Editing a minibinder against an ArsR-type helix-turn-helix protein

The target is an HTH arsR-type domain-containing protein, from a family of DNA-binding regulators. Its sequence is: MNSDNKLILHVQAEDLAELFKTLADPTRVRIIDALAEAELCVCDLAELLNLSPSATSHQLRVLRGNKLVKFRREGKMVYYALDDEHVLGLYSQGLEHINEHTTTK

The site is mostly helical, with adjoining loops and strands. The starting binder has 88 residues: MTREELIDKIVEILSELLKEFGINVSKEELRKIYELFSDEFLEEEEKHLKELEEKGPEEKDEDIDMIGAMIFNYKYKNYEEGKEKLNQ

Predicted structure:
């Protein structure tokens, strides 16, 4: 880190902005919400969110490419989970914030 | 487009995409899976598959691999648990 500069590095700002752009989609937010409690297999995610197989794969690929989710294979099953506790924290804080302000609208 | 026409189109596109990536699933197997889906799922799937069909291999390989995994999952659930569980 540059100790003489109070601002984050340009590359950090770009990476953080990309993270938020990835979350700027209601379907992807609903996927994060579905995974907040436990990992789910990809078919259960598709059914829960009422998405076709191809729509589900697209959304999960975008989330995984931005390190918001991870997957594991168990035989022919593919399971998804939030990548780490920080992803849960981001979602939870955002949800808490909008709930404070939506009730005042 | 009728429900049968929509399924026919999905099966045709998906069969070719899976074959392109070395995934062997017959059109008959694909039809059995997609006949269980709602009209809304079929409409979304046809739209997305047409978009994938337009992409180069590097732009769609991960998507096709994941779709293939879901297809195997649907097949496996049908054989192991019966259809009642899969209609929820």
């Amino acid at each position: 880190m540059n100790s003489d500069n109070k601002l984050i590095l340009h590359v950090q700002a770009e990476d953080l902005a990309e993270l938020f752009k990835t979350l700027a989609d209601p379907t992807r937010v609903r996927i994060i919400d579905a995974l907040a409690e436990a990992e789910l297999c990809v078919c259960d995610l598709a059914e829960l969110l009422n998405l076709s197989p191809s729509a589900t794969s697209h959304q999960l690929r975008v989330l995984r490419g931005n390190k918001l989710v991870k997957f594991r294979r168990e035989g022919k099953m593919v399971y998804y989970a939030l990548d780490d506790e920080h992803v849960l924290g981001l979602y939870s804080q955002g949800l808490e914030h909008i709930n404070e302000h939506t009730t005042t609208k | 487009m009728t429900r049968e026409e929509l399924i026919d189109k999905i099966v045709e596109i998906l069969s070719e995409l899976l074959k392109e990536f070395g995934i062997n699933v017959s059109k008959e197997e694909l039809r059995k899976i997609y006949e269980l889906f709602s009209d809304e799922f079929l409409e979304e799937e046809e739209k997305h598959l047409k978009e994938l069909e337009e992409k180069g291999p590097e732009e769609k390989d991960e998507d096709i691999d994941m779709i293939g995994a879901m297809i195997f999952n649907y097949k496996y659930k049908n054989y192991e648990e019966g259809k009642e569980k899969l209609n929820q």

On the target, the site runs from Cys41 through a serine-rich stretch around Pro53 to Arg61 and Arg64, and takes in strand residues between Arg73 and Tyr80. The binder meets it mainly with its third and fourth helices. All structures and outcomes here come from computation, not from measurement.

1. With aspartate in place of Phe41 in the binder's third helix, predicted binding trails that of the starting design. The ring lies against target Asn50 and Leu51, whereas the variant cannot be placed reliably. A short, charged side chain probably covers that leucine poorly.

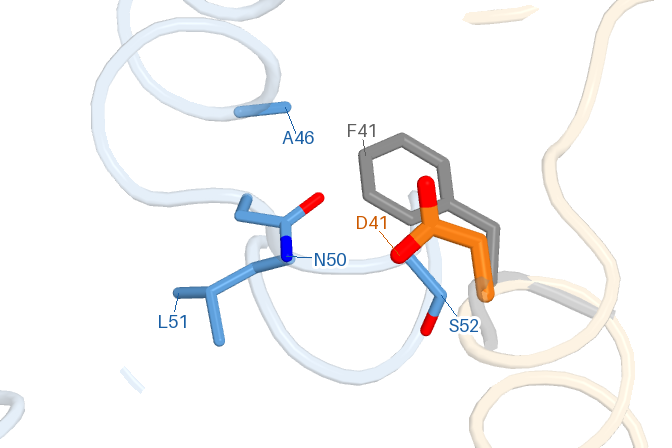
Aspartate in place of Phe41, overlaid on the earlier pose near target Asn50 and Leu51, with the old side chain gray, the new one orange and target residues blue. These views use one predicted model apiece and draw its polar contacts as dashes; some don't hold up in repeat predictions, and the text doesn't count them.

2. For asparagine in place of Asp63 and glutamate in place of Met70, both in the binder's fourth helix, the predicted change is a decrease. Asp63 forms a salt bridge with target Arg61, and Met70 rests on target Val42, Cys43, Pro53 and Thr56. No dependable pose emerges; either the lost ion pair or a charge on that largely nonpolar patch could be responsible.

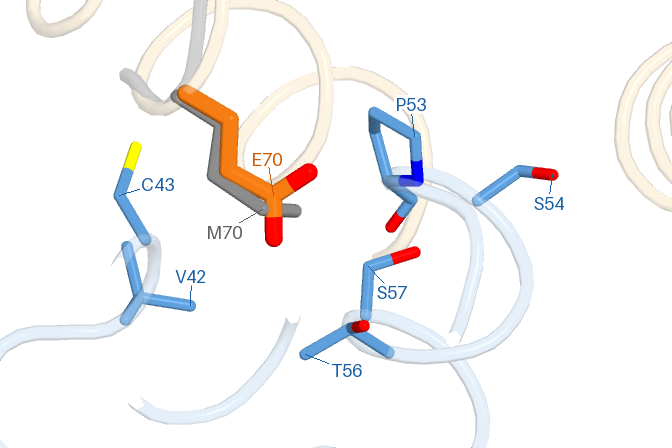
Glutamate in place of Met70, overlaid on the earlier pose near target Val42, Cys43, Pro53 and Thr56.

3. Glutamate in place of binder Asp65, with phenylalanine in place of Asn73, pushes predicted binding downward. Asp65 pairs with target Arg73, while binder Asn73 touches target Cys43 and Met77. The variant's placement is uncertain. Both replacements are larger, so crowding is plausible at either position.

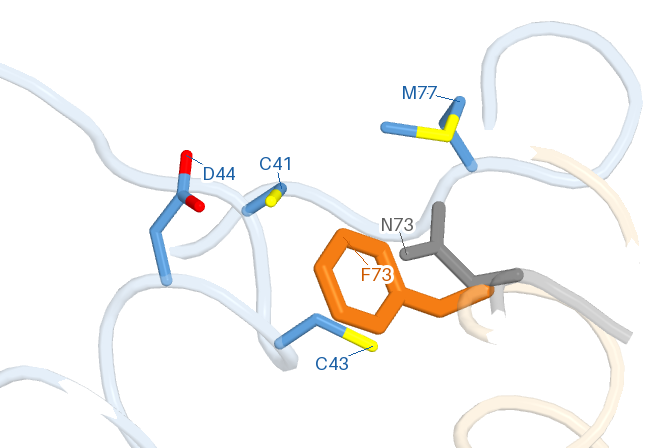
Phenylalanine in place of Asn73, overlaid on the earlier pose near target Cys43 and Met77.

4. With aspartate in place of binder Ala69, modelled binding falls behind the best design so far. The alanine only grazes target Arg73, Lys76 and Val78. Those basic neighbours might seem to invite an acid, but no reliable complex results, perhaps because a carboxylate has too little room or water there.

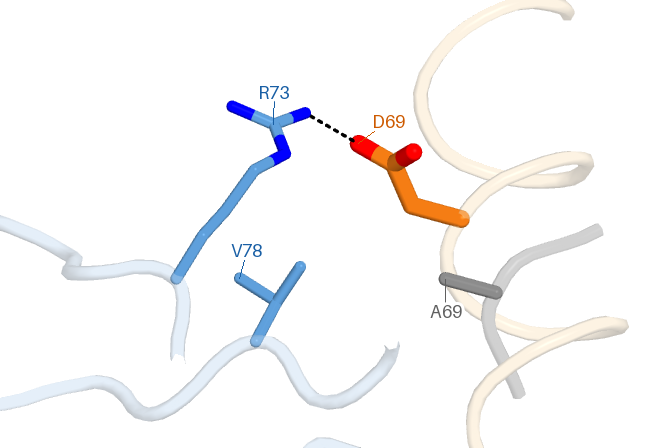
Aspartate in place of Ala69, with target Arg73 and Val78.

5. Lysine in place of Gln88, the binder's last residue, brings essentially no predicted change. Neither side chain keeps a contact with the target. Elsewhere, binder Lys55 no longer sits near the like charge of target Arg61, to no evident benefit. The edit is not kept.

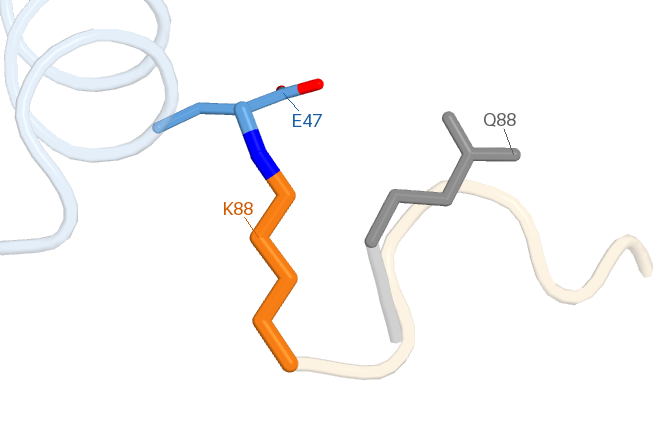
Lysine in place of Gln88 and target Glu47, with the old binder overlaid on the new pose.

6. Arginine in place of binder Glu45 lowers predicted binding. The glutamate lies along target Ser52, Pro53 and Ser54, hydrogen-bonding to both serines and to the backbone of Ser54. Arginine leaves the pose unresolved, probably because its side chain donates hydrogen bonds where this helix start wants an acceptor.

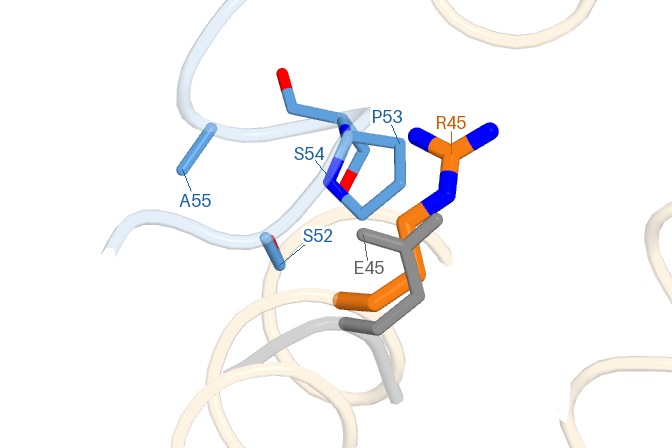
Arginine in place of Glu45, overlaid on the earlier pose near target Ser52, Pro53 and Ser54.

7. With arginine in place of binder Glu62 and asparagine in place of Asp63, predicted binding trails the best design so far. Glu62 touches target Arg61 and pairs with Arg64, and Asp63 pairs with Arg61. The variant has no trustworthy placement, consistent with removing both acids and presenting a positive charge to a basic patch.

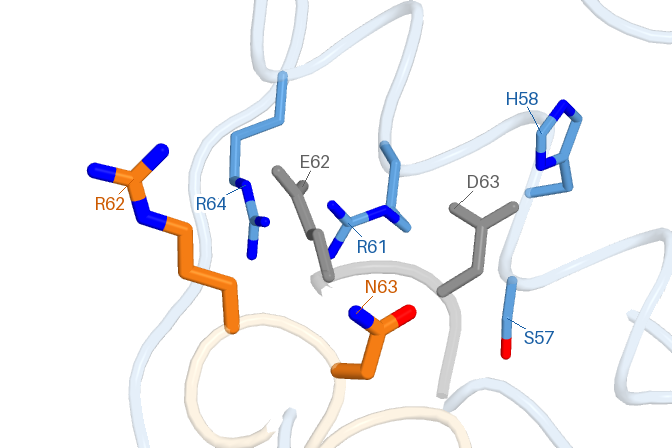
Arginine in place of Glu62 and asparagine in place of Asp63, with target Arg61 and Arg64.

8. For tyrosine in place of binder Glu44 and asparagine in place of Gln88, the computed result is a drop in binding. Glu44 leans on target Ala55, and the variant's pose is unclear. Since position 88 makes no lasting contact, the bulky ring is the likelier cause, though it is not tested alone.

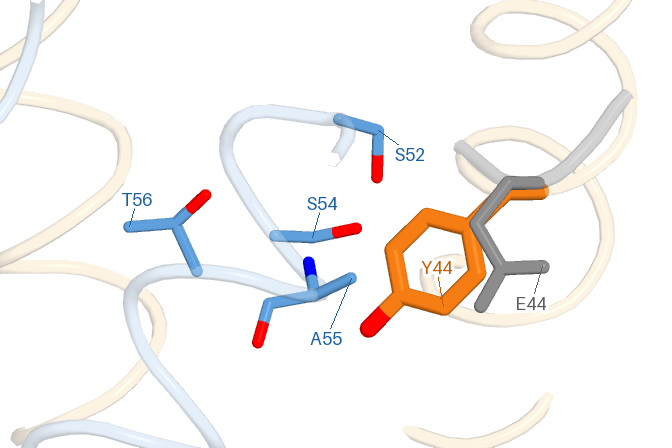
Tyrosine in place of Glu44, overlaid on the earlier pose near target Ser52 and Ala55.

9. Phenylalanine in place of binder Glu45, with leucine in place of Glu62, sends predicted binding down. These hydrocarbon side chains can supply neither the hydrogen bonds to target Ser52 and Ser54 nor the salt bridge to Arg64. No convincing complex forms, and either loss could explain it.

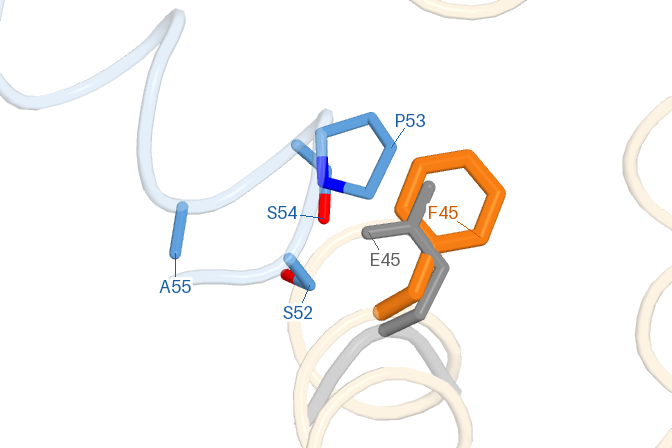
Phenylalanine in place of Glu45, overlaid on the earlier pose near target Ser52, Pro53 and Ser54.

10. With lysine in place of binder Glu44 and aspartate in place of Asn73, expected binding falls short of the best design so far. The original residues touch target Ala55 and target Cys43 and Met77, respectively. The variant cannot be positioned with confidence, and those contacts do not reveal which new charge matters.

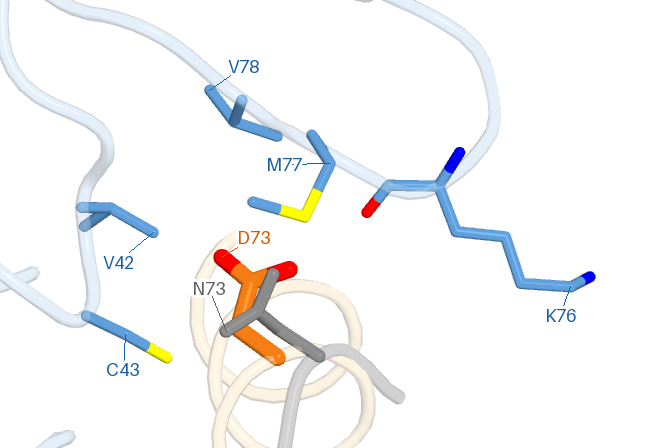
Aspartate in place of Asn73, overlaid on the earlier pose near target Cys43 and Met77.

11. For glutamine in place of both Phe41 and Glu44 of the binder, the predicted change is a large increase. Gln41 keeps the ring's contacts with target Asn50 and Leu51, reaches Ser52 and hydrogen-bonds to the Leu51 backbone. Gln44 still touches Ala55, and adds Leu51 and hydrogen bonds to the backbone of Asn50 and Ser52. Binder Ser38 and Glu40 now bond to target Asn50, and Asp63 makes a backbone hydrogen bond with target Ser57, although binder Met66 leaves target Leu60. Long, neutral amides seem to suit this loop's exposed backbone, as they both donate and accept hydrogen bonds. Neither edit can be credited alone, and both are carried forward.

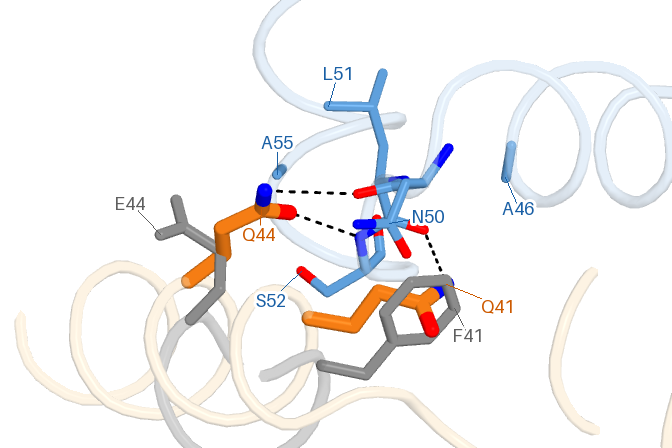
Glutamine in place of Phe41 and Glu44, with target Asn50, Leu51, Ser52 and Ala55.

12. Valine in place of binder Ile67, with glycine in place of Ala69, pushes predicted binding sharply downward. Ile67 covers target Pro53 and Ser54, while Ala69 brushes Arg73, Lys76 and Val78. The pose becomes unreliable. Both edits remove nonpolar bulk, and glycine may also loosen the fourth helix.

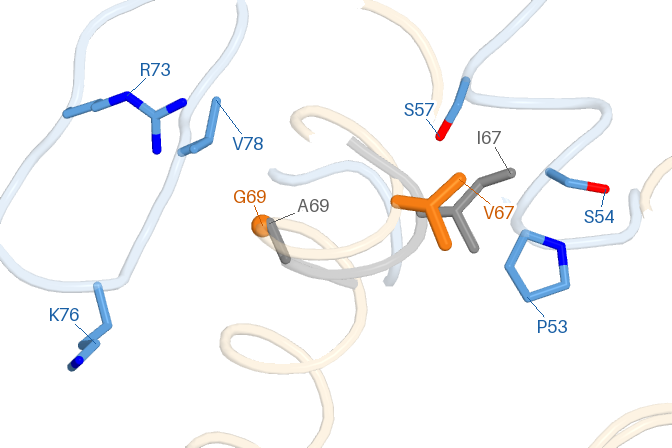
Valine in place of Ile67 and glycine in place of Ala69, with target Pro53, Ser54, Arg73 and Val78.

13. With tryptophan in place of binder Tyr76, predicted binding resembles that of the best design so far. The tyrosine touches and hydrogen-bonds to target Lys76, while tryptophan holds no persistent contact. That interaction therefore seems dispensable, though the tyrosine stays.

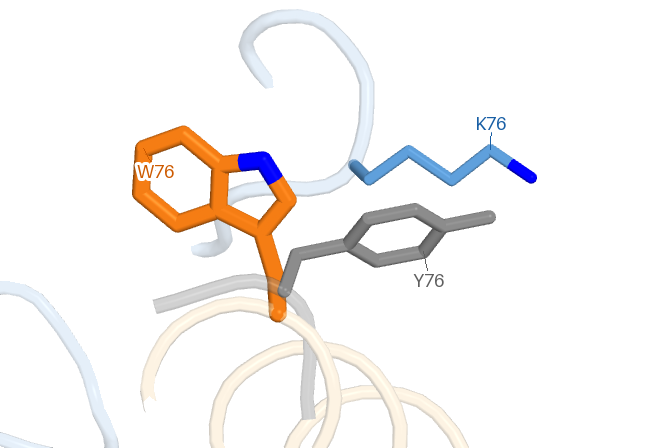
Tryptophan in place of Tyr76, with target Lys76.

14. For leucine in place of binder Met66, the prediction is a gain in binding. Leucine retains methionine's contacts with target Ser57, Val78 and Tyr80 and adds Val42, while binder Asn73 loses touch with target Met77. The branched, less flexible side chain probably fits this mostly hydrophobic hollow more snugly. The edit is kept.

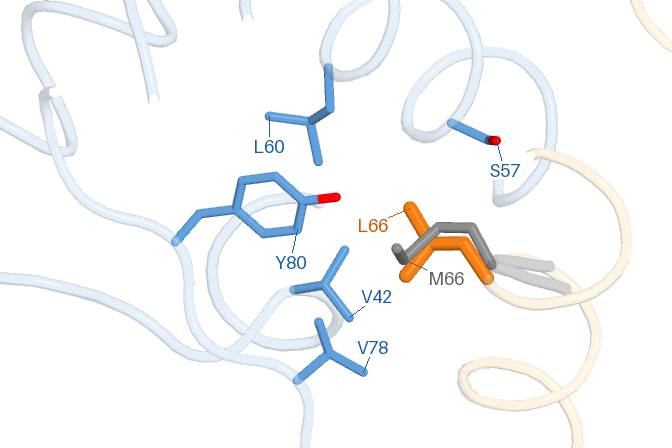
Leucine in place of Met66, with target Val42, Ser57, Val78 and Tyr80.

15. Glutamine in place of binder Leu17, with arginine in place of Lys77, moves predicted binding upward. Position 17, in the first helix, has no stable target contact before or after. Lys77 by now only skims target Glu47, whereas arginine forms salt bridges with both Asp44 and Glu47. Binder Glu59 also gains a salt bridge with target Arg61, and Asp63 settles against target Ser57. The broad guanidinium group is the likelier contributor, but the edits are not separated. Both are carried forward.

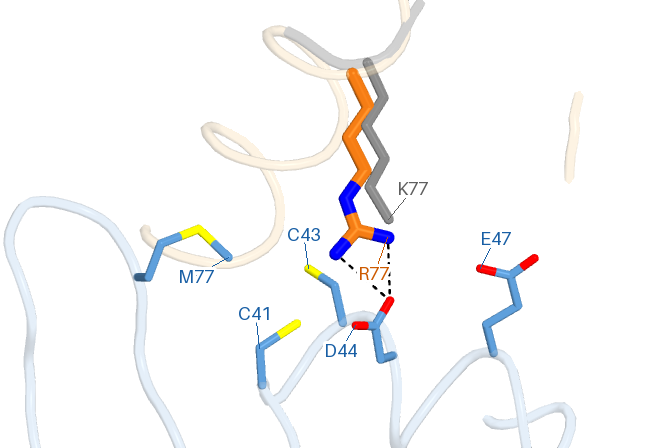
Arginine in place of Lys77, with target Asp44 and Glu47.

16. With glutamate in place of binder Leu49 and methionine in place of Arg77, predicted binding trails the best design so far. Leu49 rests against target Ser54, which glutamate hardly reaches, and methionine gives up the salt bridges to target Asp44 and Glu47. Binder Leu66 gains contact with target Leu60, apparently not enough to compensate. Either edit may contribute, and neither is kept.

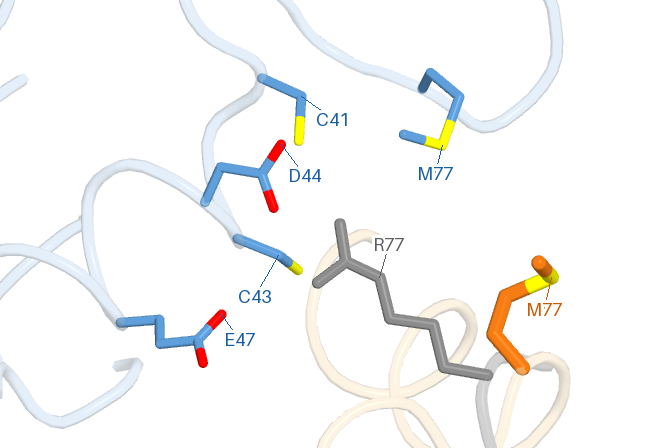
Methionine in place of Arg77, with target Asp44 and Glu47.

The best design overall comes from trial 15. It carries Gln17, Gln41, Gln44, Leu66 and Arg77, has a confidently modelled interface, and is predicted to bind far better than the start. Its sequence is: MTREELIDKIVEILSEQLKEFGINVSKEELRKIYELFSDEQLEQEEKHLKELEEKGPEEKDEDIDLIGAMIFNYKYRNYEEGKEKLNQ

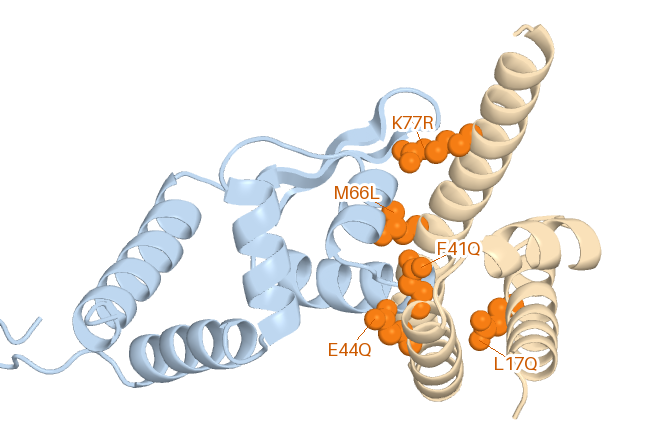
The final complex, with the target pale blue, the binder pale orange and side chains that differ from the start as orange spheres.

For this target, the predictions favor neutral amides at binder positions 41 and 44, facing the target's Asn50 to Ser52 loop, and glutamate at 45 for target Ser52 and Ser54. In the fourth helix they favor a nonpolar centre of Leu66, Ile67 and Met70 over target Val42, Pro53, Val78 and Tyr80, with alanine at 69 and asparagine at 73. Around it, they favor complementary charges: binder acids at 59, 62, 63 and 65 toward target Arg61, Arg64 and Arg73, and arginine at 77 toward target Asp44 and Glu47. Binder positions 76 and 88 appear tolerant. They argue against aspartate at 41 or 69 and arginine at 45 and, less directly because those edits come in pairs, against charging or shrinking the nonpolar centre or removing the flanking salt bridges.